Student: Which surface does the binder cover? The target is a HEPN AbiU2-like domain-containing protein from Pseudomonadota: MNPDQRANLEAMVEALGKAMAQAWSYFYLLKGVHEGSKASPAVVQRFPWLLEQLWRGIFDALFAKVGTIIDSTGSTYSLPNLITLVRRYGDAELKTLLPEAEACLSEKSSPLAKIKNWRHFNIAHRTARGNEDAFYVDNKMNLKEIEGALEQLDEAINHLSWNVLSIHNDTKSAFEPLIDEGKALCLSASNGLGSTNK

The starting design is a 75-residue minibinder: SLKYEFDFYIYLKKTFAGMQGKTKEIVNLIDSAESKEDLLEKGQEIVDDAEGDIEESLARFTLAILRQEIDRVES

Predicted structure:
Amino acid sequence: MNPDQRANLEAMVEALGKAMAQAWSYFYLLKGVHEGSKASPAVVQRFPWLLEQLWRGIFDALFAKVGTIIDSTGSTYSLPNLITLVRRYGDAELKTLLPEAEACLSEKSSPLAKIKNWRHFNIAHRTARGNEDAFYVDNKMNLKEIEGALEQLDEAINHLSWNVLSIHNDTKSAFEPLIDEGKALCLSASNGLGSTNK
Amino acid sequence: SLKYEFDFYIYLKKTFAGMQGKTKEIVNLIDSAESKEDLLEKGQEIVDDAEGDIEESLARFTLAILRQEIDRVES
């Protein structure tokens, strides 16, 4: 691997690490708002437009970010492109990490595959009609499944990051407190409503 | 303006309908419900029947939007 190939590999691993940090941030905010709004029904009654737009906006941002990681059509900095770089120019040690990364992309019914299907469905929905009800049944997800998908990606990317950059990115743990911020926002708003509803 | 604002909500749901299912069922109650109370009761049944956190959250927020819009128009 020459210096230019090494620099390209390092830039791609770094970009994927940053993308994972953003994906975890969106996921934790989504989870915090979900949980906080369930615990605080009065907030939902007072701010339903805000919550729908916020939650849908965060959800769309999360799926777009994960899509840039798992689908080469959206970004030059993607896991498929990283796999191609390692396969073409990587040393033997780096190549031993490929099976884990490839597994993220290969399972047809995995949560990552469902996220990919959602991106493709949005494109197909704009250009042609399909069976929308069957799509929703086949591709519905919950937050635990999305978390599992992010964990799988995070593991594969971090093994590569350690080998390429000598860095282990603990982005999952770093952004986990955003759950509590989302919950606290809802609780604080609910307490304010209780004071005015007397 | 009130009718226009209610039509705007329907436009938004149609424009951003990437998830059909329970959200679509709740919006359609505007056309079939006999009263505000009937809509809210049937809407809550749809929310309770939601499968998964994503569908449940969107259904809860959609029902609350409809409650708010009906209250605004009736006042």
């Amino acid at each position: 691997m020459n210096p230019d190939q090494r620099a390209n590999l390092e830039a791609m691993v770094e970009a994927l690490g940053k993308a994972m940090a953003q994906a975890w941030s969106y996921f934790y905010l989504l989870k915090g708002v979900h949980e906080g709004s369930k615990a605080s029904p009065a907030v939902v009654q007072r701010f339903p437009w805000l919550l729908e737009q916020l939650w849908r906006g965060i959800f769309d941002a999360l799926f777009a970010k994960v899509g840039t990681i798992i689908d080469s059509t959206g970004s030059t900095y993607s896991l498929p492109n990283l796999i191609t770089l390692v396969r073409r120019y990587g040393d033997a040690e780096l190549k031993t990490l490929l099976p884990e990364a490839e597994a993220c992309l290969s399972e047809k019914s995995s949560p990552l595959a469902k996220i990919k299907n959602w991106r493709h469905f949005n494109i197909a929905h704009r250009t042609a009609r399909g069976n929308e009800d069957a799509f929703y049944v086949d591709n519905k997800m919950n937050l635990k499944e999305i978390e599992g998908a992010l964990e799988q990606l995070d593991e594969a990317i971090n093994h590569l990051s350690w080998n390429v950059l000598s860095i282990h990115n603990d982005t999952k743990s770093a952004f986990e407190p955003l759950i509590d911020e989302g919950k606290a926002l809802c609780l604080s708003a609910s307490n304010g409503l209780g004071s005015t509803n007397k | 303006s009130l009718k226009y604002e209610f039509d705007f909500y329907i436009y938004l749901k149609k424009t951003f309908a990437g998830m059909q299912g329970k959200t679509k069922e709740i919006v359609n109650l505007i056309d079939s419900a006999e009263s505000k109370e009937d809509l809210l009761e049937k809407g809550q049944e749809i929310v309770d029947d939601a499968e998964g956190d994503i569908e449940e959250s969107l259904a809860r927020f959609t029902l609350a939007i409809l409650r708010q819009e009906i209250d605004r128009v009736e006042s």

Tutor: A mostly helical surface. The binder's fourth helix lies along the target's His34 to Trp55, its first helix meets Trp49, Arg56 and Tyr136, and a loop reaches Lys140 to Leu143. All structures and outcomes here are computed predictions, untested by experiment.

Student: The first mutant has glutamine in place of the binder's Glu56, leucine for Ala64 and lysine for Arg67. The originals contact the target's Lys38, Val44 and Pro48, and Gln45, respectively. How does it fare?

Tutor: About equally, by prediction. Leu64 still touches Val44, while the Lys38 salt bridge and Gln45 hydrogen bond disappear. New loop contacts may compensate.

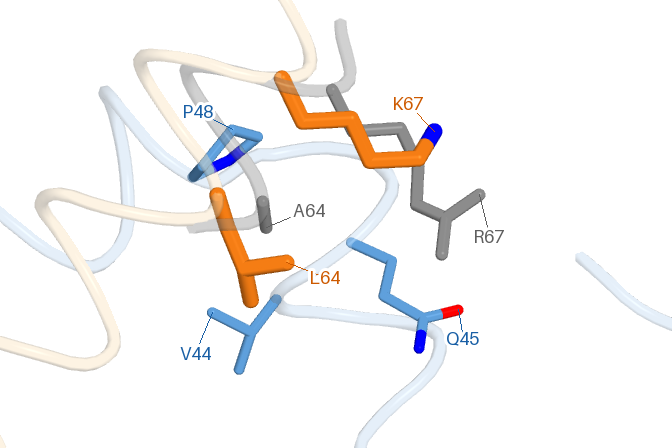
Leucine for Ala64 and lysine for Arg67 beside Val44, Gln45 and Pro48, with old side chains gray, new ones orange and target residues blue. These views use one predicted model apiece and draw its polar contacts as dashes; a bond that most other predictions lack is treated as absent in the text.

Student: Take valine in place of Gln20, which touches the target's Tyr136, and asparagine for both Thr62, hydrogen-bonded to Glu52, and Ile65, against Pro48, Trp49 and Glu52. Is it stronger?

Tutor: No, predicted binding is similar. Val20 only grazes the target, Asn62 keeps the bond, and Asn65 retains just Pro48. These positions seem tolerant.

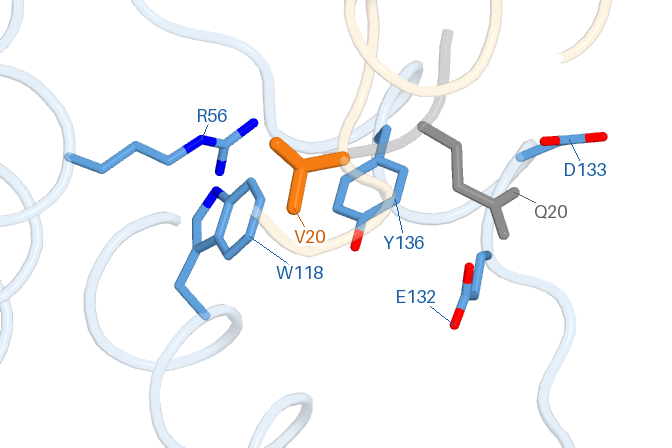
Valine for Gln20, near the target's Arg56 and Tyr136.

Student: With only lysine in place of Arg67, the partner of the target's Gln45, is binding tighter or looser?

Tutor: Neither, as modelled. Lysine makes no lasting contact, so that hydrogen bond appears dispensable.

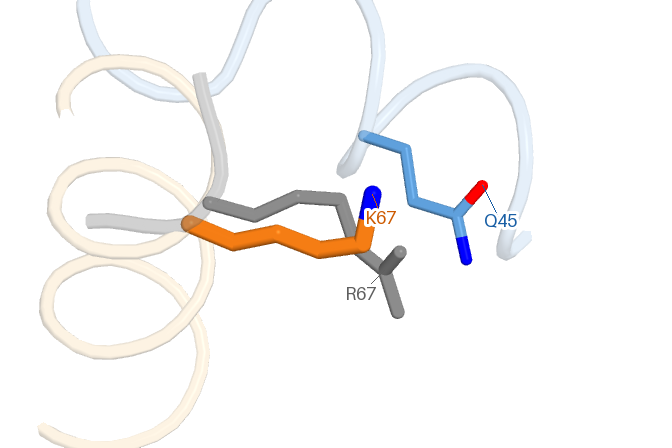
Lysine for Arg67, by the target's Gln45.

Student: Now phenylalanine in place of Gln20, leucine for Glu51, paired with the target's Lys140, and isoleucine for Phe61, nestled among Ser37, Val44, Leu51, Glu52 and Trp55. Should it bind worse?

Tutor: Yes, far worse in prediction, with no reliable binding arrangement. Isoleucine may underfill the ring's pocket, though the other swaps could contribute.

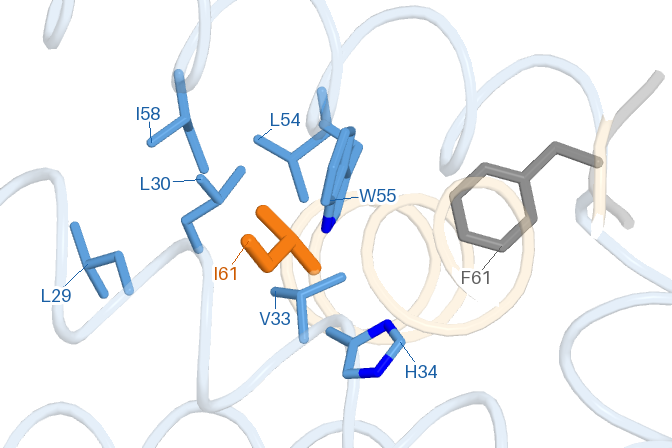
Isoleucine for Phe61, overlaid on the earlier pose near the target's Val33, His34 and Trp55.

Student: What about tyrosine in place of Gly18, whose backbone bonds to the target's Tyr136, lysine for Ile54, against Trp55, Phe59 and Ile146, and isoleucine for Gln68, against Pro48? A stronger or weaker candidate?

Tutor: Much weaker, it seems; no convincing complex is predicted. Burying lysine's charge among hydrophobic residues is one plausible cause.

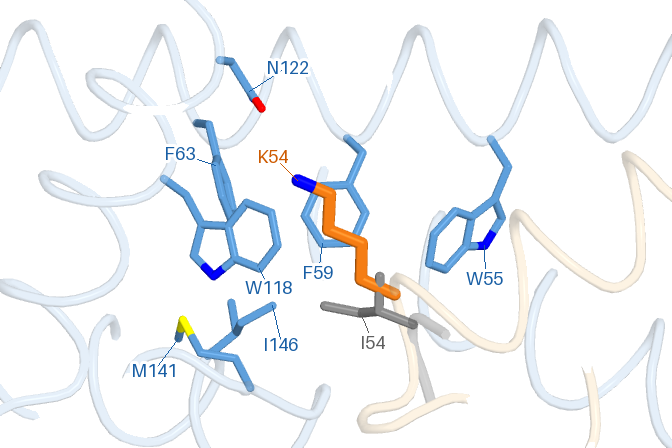
Lysine for Ile54, with the target's Trp55, Phe59 and Ile146.

Student: How does phenylalanine in place of Glu55 fare? That loop glutamate has no stable target contact.

Tutor: Far better, by prediction, and this becomes the best design so far. The ring settles against the target's Trp118 and Tyr136, probably burying aromatic surface that suits a charged side chain poorly. The gain comes despite the binder's Glu51 losing its salt bridge to Lys140.

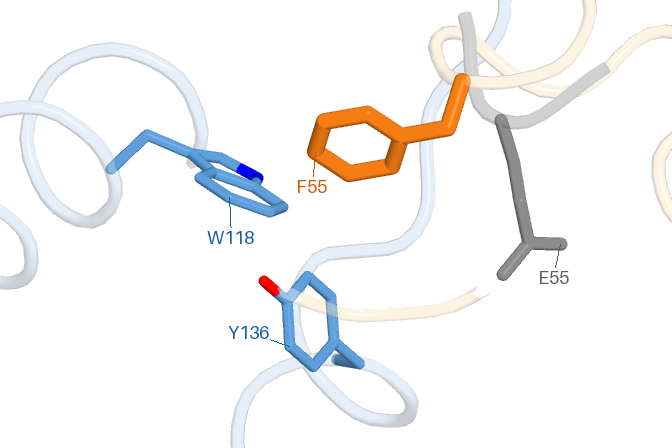
Phenylalanine for Glu55, with the target's Trp118 and Tyr136.

Student: Keeping Phe55, take histidine in place of Phe16, now against the target's Trp49 and Glu52, leucine for Gly52, which brushes Met141 and Asn142, and leucine for the pocketed Phe61. Is it stronger?

Tutor: No, it is predicted to be far weaker, without a dependable pose. Phe61 is again replaced, suggesting its ring matters, but losing glycine could also strain the loop.

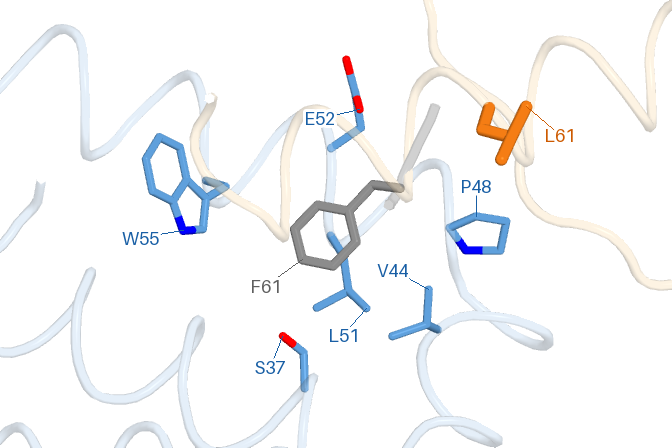
Leucine for Phe61, overlaid on the earlier pose among the target's Val44, Leu51 and Trp55.

Student: Consider tryptophan in place of Tyr11, against the target's Trp49, alanine for Asp53, skimming Lys140 to Asn142, and arginine for Glu56, paired with Lys38. Tighter or looser?

Tutor: Much looser, as computed, and the placement is uncertain. Neutral glutamine is tolerated at 56, but arginine may repel Lys38. Its share cannot be separated from the others'.

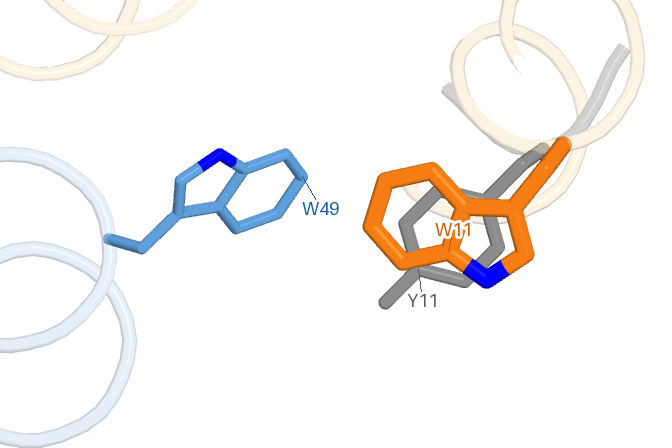
Tryptophan for Tyr11, overlaid on the earlier pose by the target's Trp49.

Student: Next, methionine in place of both Gln20, now touching the target's Phe121 and Tyr136, and Ile65, still on Pro48, Trp49 and Glu52, plus lysine for the now unengaged Arg67. Should it bind worse?

Tutor: No, the expectation is about the same. Met20 shifts to Trp118, Phe121 and Glu132, Met65 keeps isoleucine's partners, and Lys67 grazes Gln45. Similar packing probably replaces what is lost.

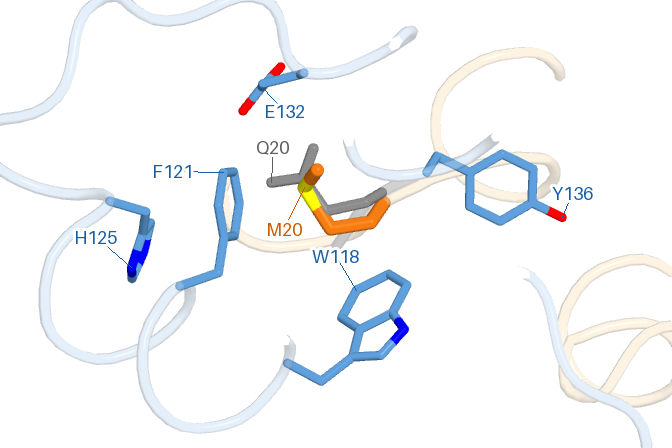
Methionine for Gln20, near the target's Trp118, Phe121 and Glu132.

Student: Suppose methionine in place of Ile65 comes with asparagine for Lys22 and leucine for Ile30, two residues without steady target contacts. Stronger or weaker?

Tutor: Stronger, the predictions suggest, so all three carry forward. Met65 keeps the same neighbours and Leu30 stays off the target. Asn22 brushes the target's Asp133, to which the binder's Thr23 now hydrogen-bonds. That may explain the gain, though no swap is isolated.

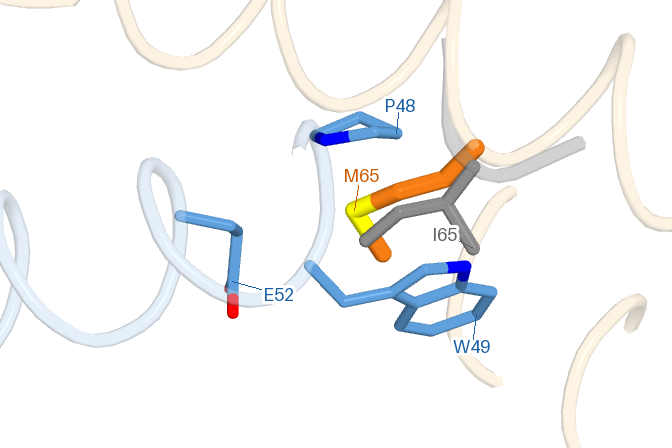
Methionine for Ile65, against the target's Pro48, Trp49 and Glu52.

Student: How does phenylalanine in place of Glu5 fare, with valine for Gln20 and asparagine for Ala50? None currently holds a target contact.

Tutor: Worse than the best design so far, by prediction. Phe5 finds no partner, Val20 grazes the target's Lys140, and Asn50 hydrogen-bonds to it. Contacts with Lys38 and Gln45 thin, but nothing clearly explains the decline.

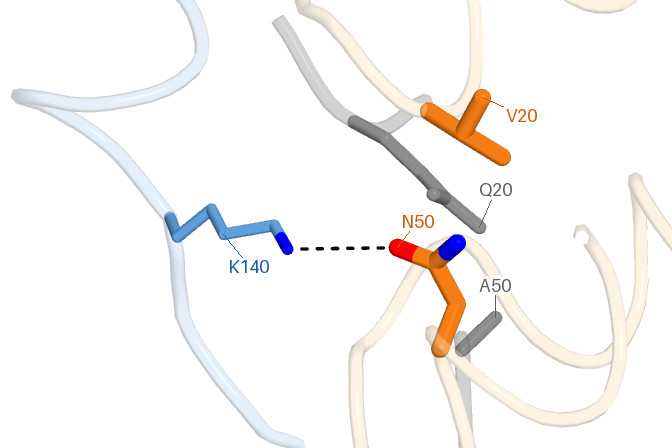
Valine for Gln20 and asparagine for Ala50, near the target's Lys140.

Student: Take arginine in place of both Gly52, grazing the target's Asn142, and Gln68, touching Gln45, Pro48 and Trp49. Add threonine for Ser57, which bonds to His34 and lies against Trp55. Is it stronger?

Tutor: No, far weaker in prediction, with no trustworthy pose. All three add bulk, so crowding is plausible.

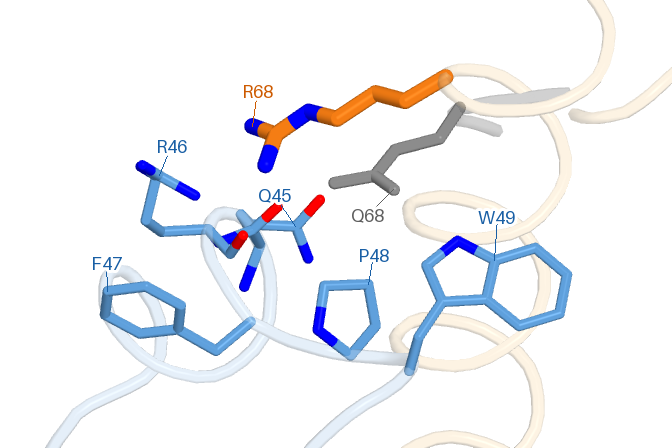
Arginine for Gln68, overlaid on the earlier pose near the target's Gln45, Pro48 and Trp49.

Student: Now glutamate in place of Asp53, against the target's Lys140, methionine for Ala64, against Val44, Gln45 and Pro48, and glutamine for Met65, against Pro48, Trp49 and Glu52. Tighter or looser?

Tutor: Tighter, as modelled, and this becomes the best design so far. Glu53 and Met64 keep their partners. Gln65 still meets Pro48 and Trp49 while hydrogen-bonding to Pro48's backbone and Glu52. The binder's Gly52 also gains a backbone bond with Leu143. Those added bonds may help, but the swaps share the credit.

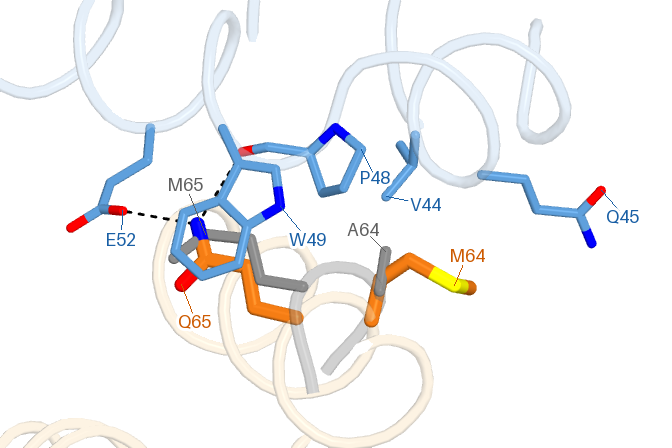
Glutamine for Met65 and methionine for Ala64, with the target's Val44, Pro48, Trp49 and Glu52.

Student: From there, take threonine in place of Glu53, on the target's Lys140, and methionine for both Ser57, bonded to His34, and the doubly bonded Gln65. Should it bind worse?

Tutor: Yes, predicted binding falls. Thr53 touches only lightly, Met57 rests on His34, Ser37 and Lys38, and Met65 keeps its packing. Neither methionine reproduces the hydrogen bonds, a likely cost.

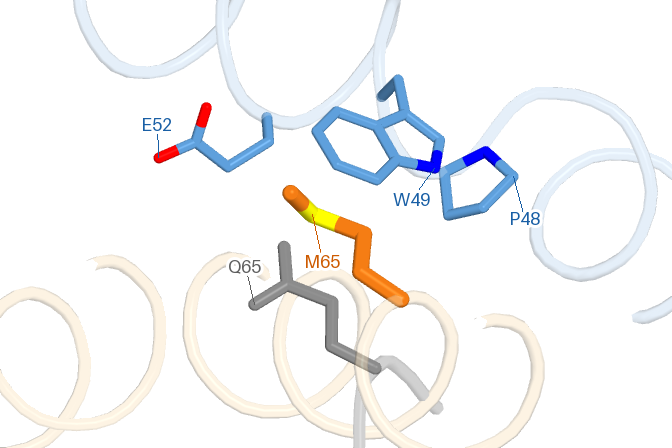
Methionine for Gln65, by the target's Pro48, Trp49 and Glu52.

Student: What about tryptophan in place of Phe8, on the target's Trp49, glutamine for Leu58, against Glu52, Trp55 and Arg56, and valine for Arg60, which bonds to His34 and Ser37 and touches Lys38? Stronger or weaker?

Tutor: Much weaker, the predictions suggest. Trp8 stays on Trp49, Gln58 bonds to Glu52 but leaves Arg56, and Val60 merely grazes Val44. Losing arginine's hydrogen bonds and leucine's hydrophobic cover could both hurt.

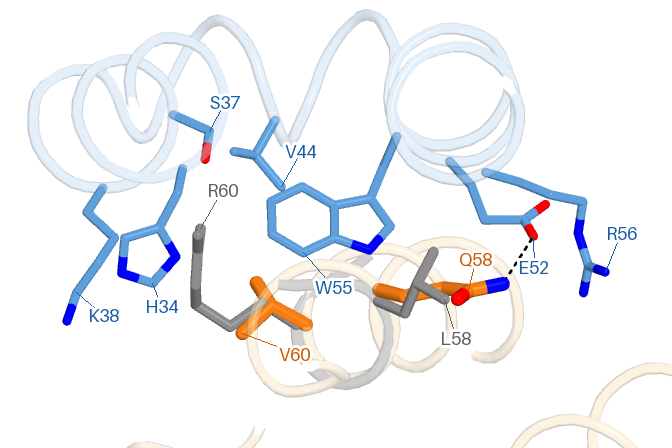
Glutamine for Leu58 and valine for Arg60, near the target's His34, Ser37, Glu52 and Trp55.

Student: Which design is best overall?

Tutor: The one carrying Asn22, Leu30, Glu53, Phe55, Met64 and Gln65, predicted to bind far better than the start: SLKYEFDFYIYLKKTFAGMQGNTKEIVNLLDSAESKEDLLEKGQEIVDDAEGEIFESLARFTLMQLRQEIDRVES

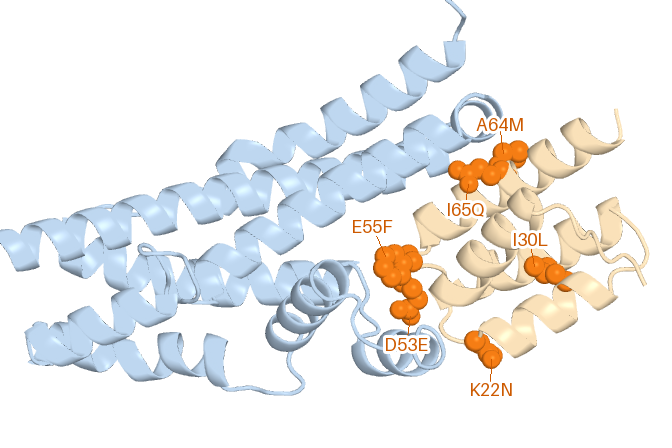
The final complex, with the target pale blue, the binder pale orange and changed side chains as orange spheres.

Student: So what does this target want?

Tutor: The predictions favor hydrophobic binder residues around the target's Trp55: Ile54, Phe55, Leu58 and Phe61. The clearest evidence is for the ring at 55, which also covers Trp118 and Tyr136. Around that core, they favor hydrogen-bonding side chains on the binder: small Ser57, long Arg60, and glutamines at 65 and 68. Arg67's contact seems optional. They disfavor positive charge at 54 or 56, bulk at Gly52 and aliphatic replacements for Phe61, although each warning rests on mutants with several swaps.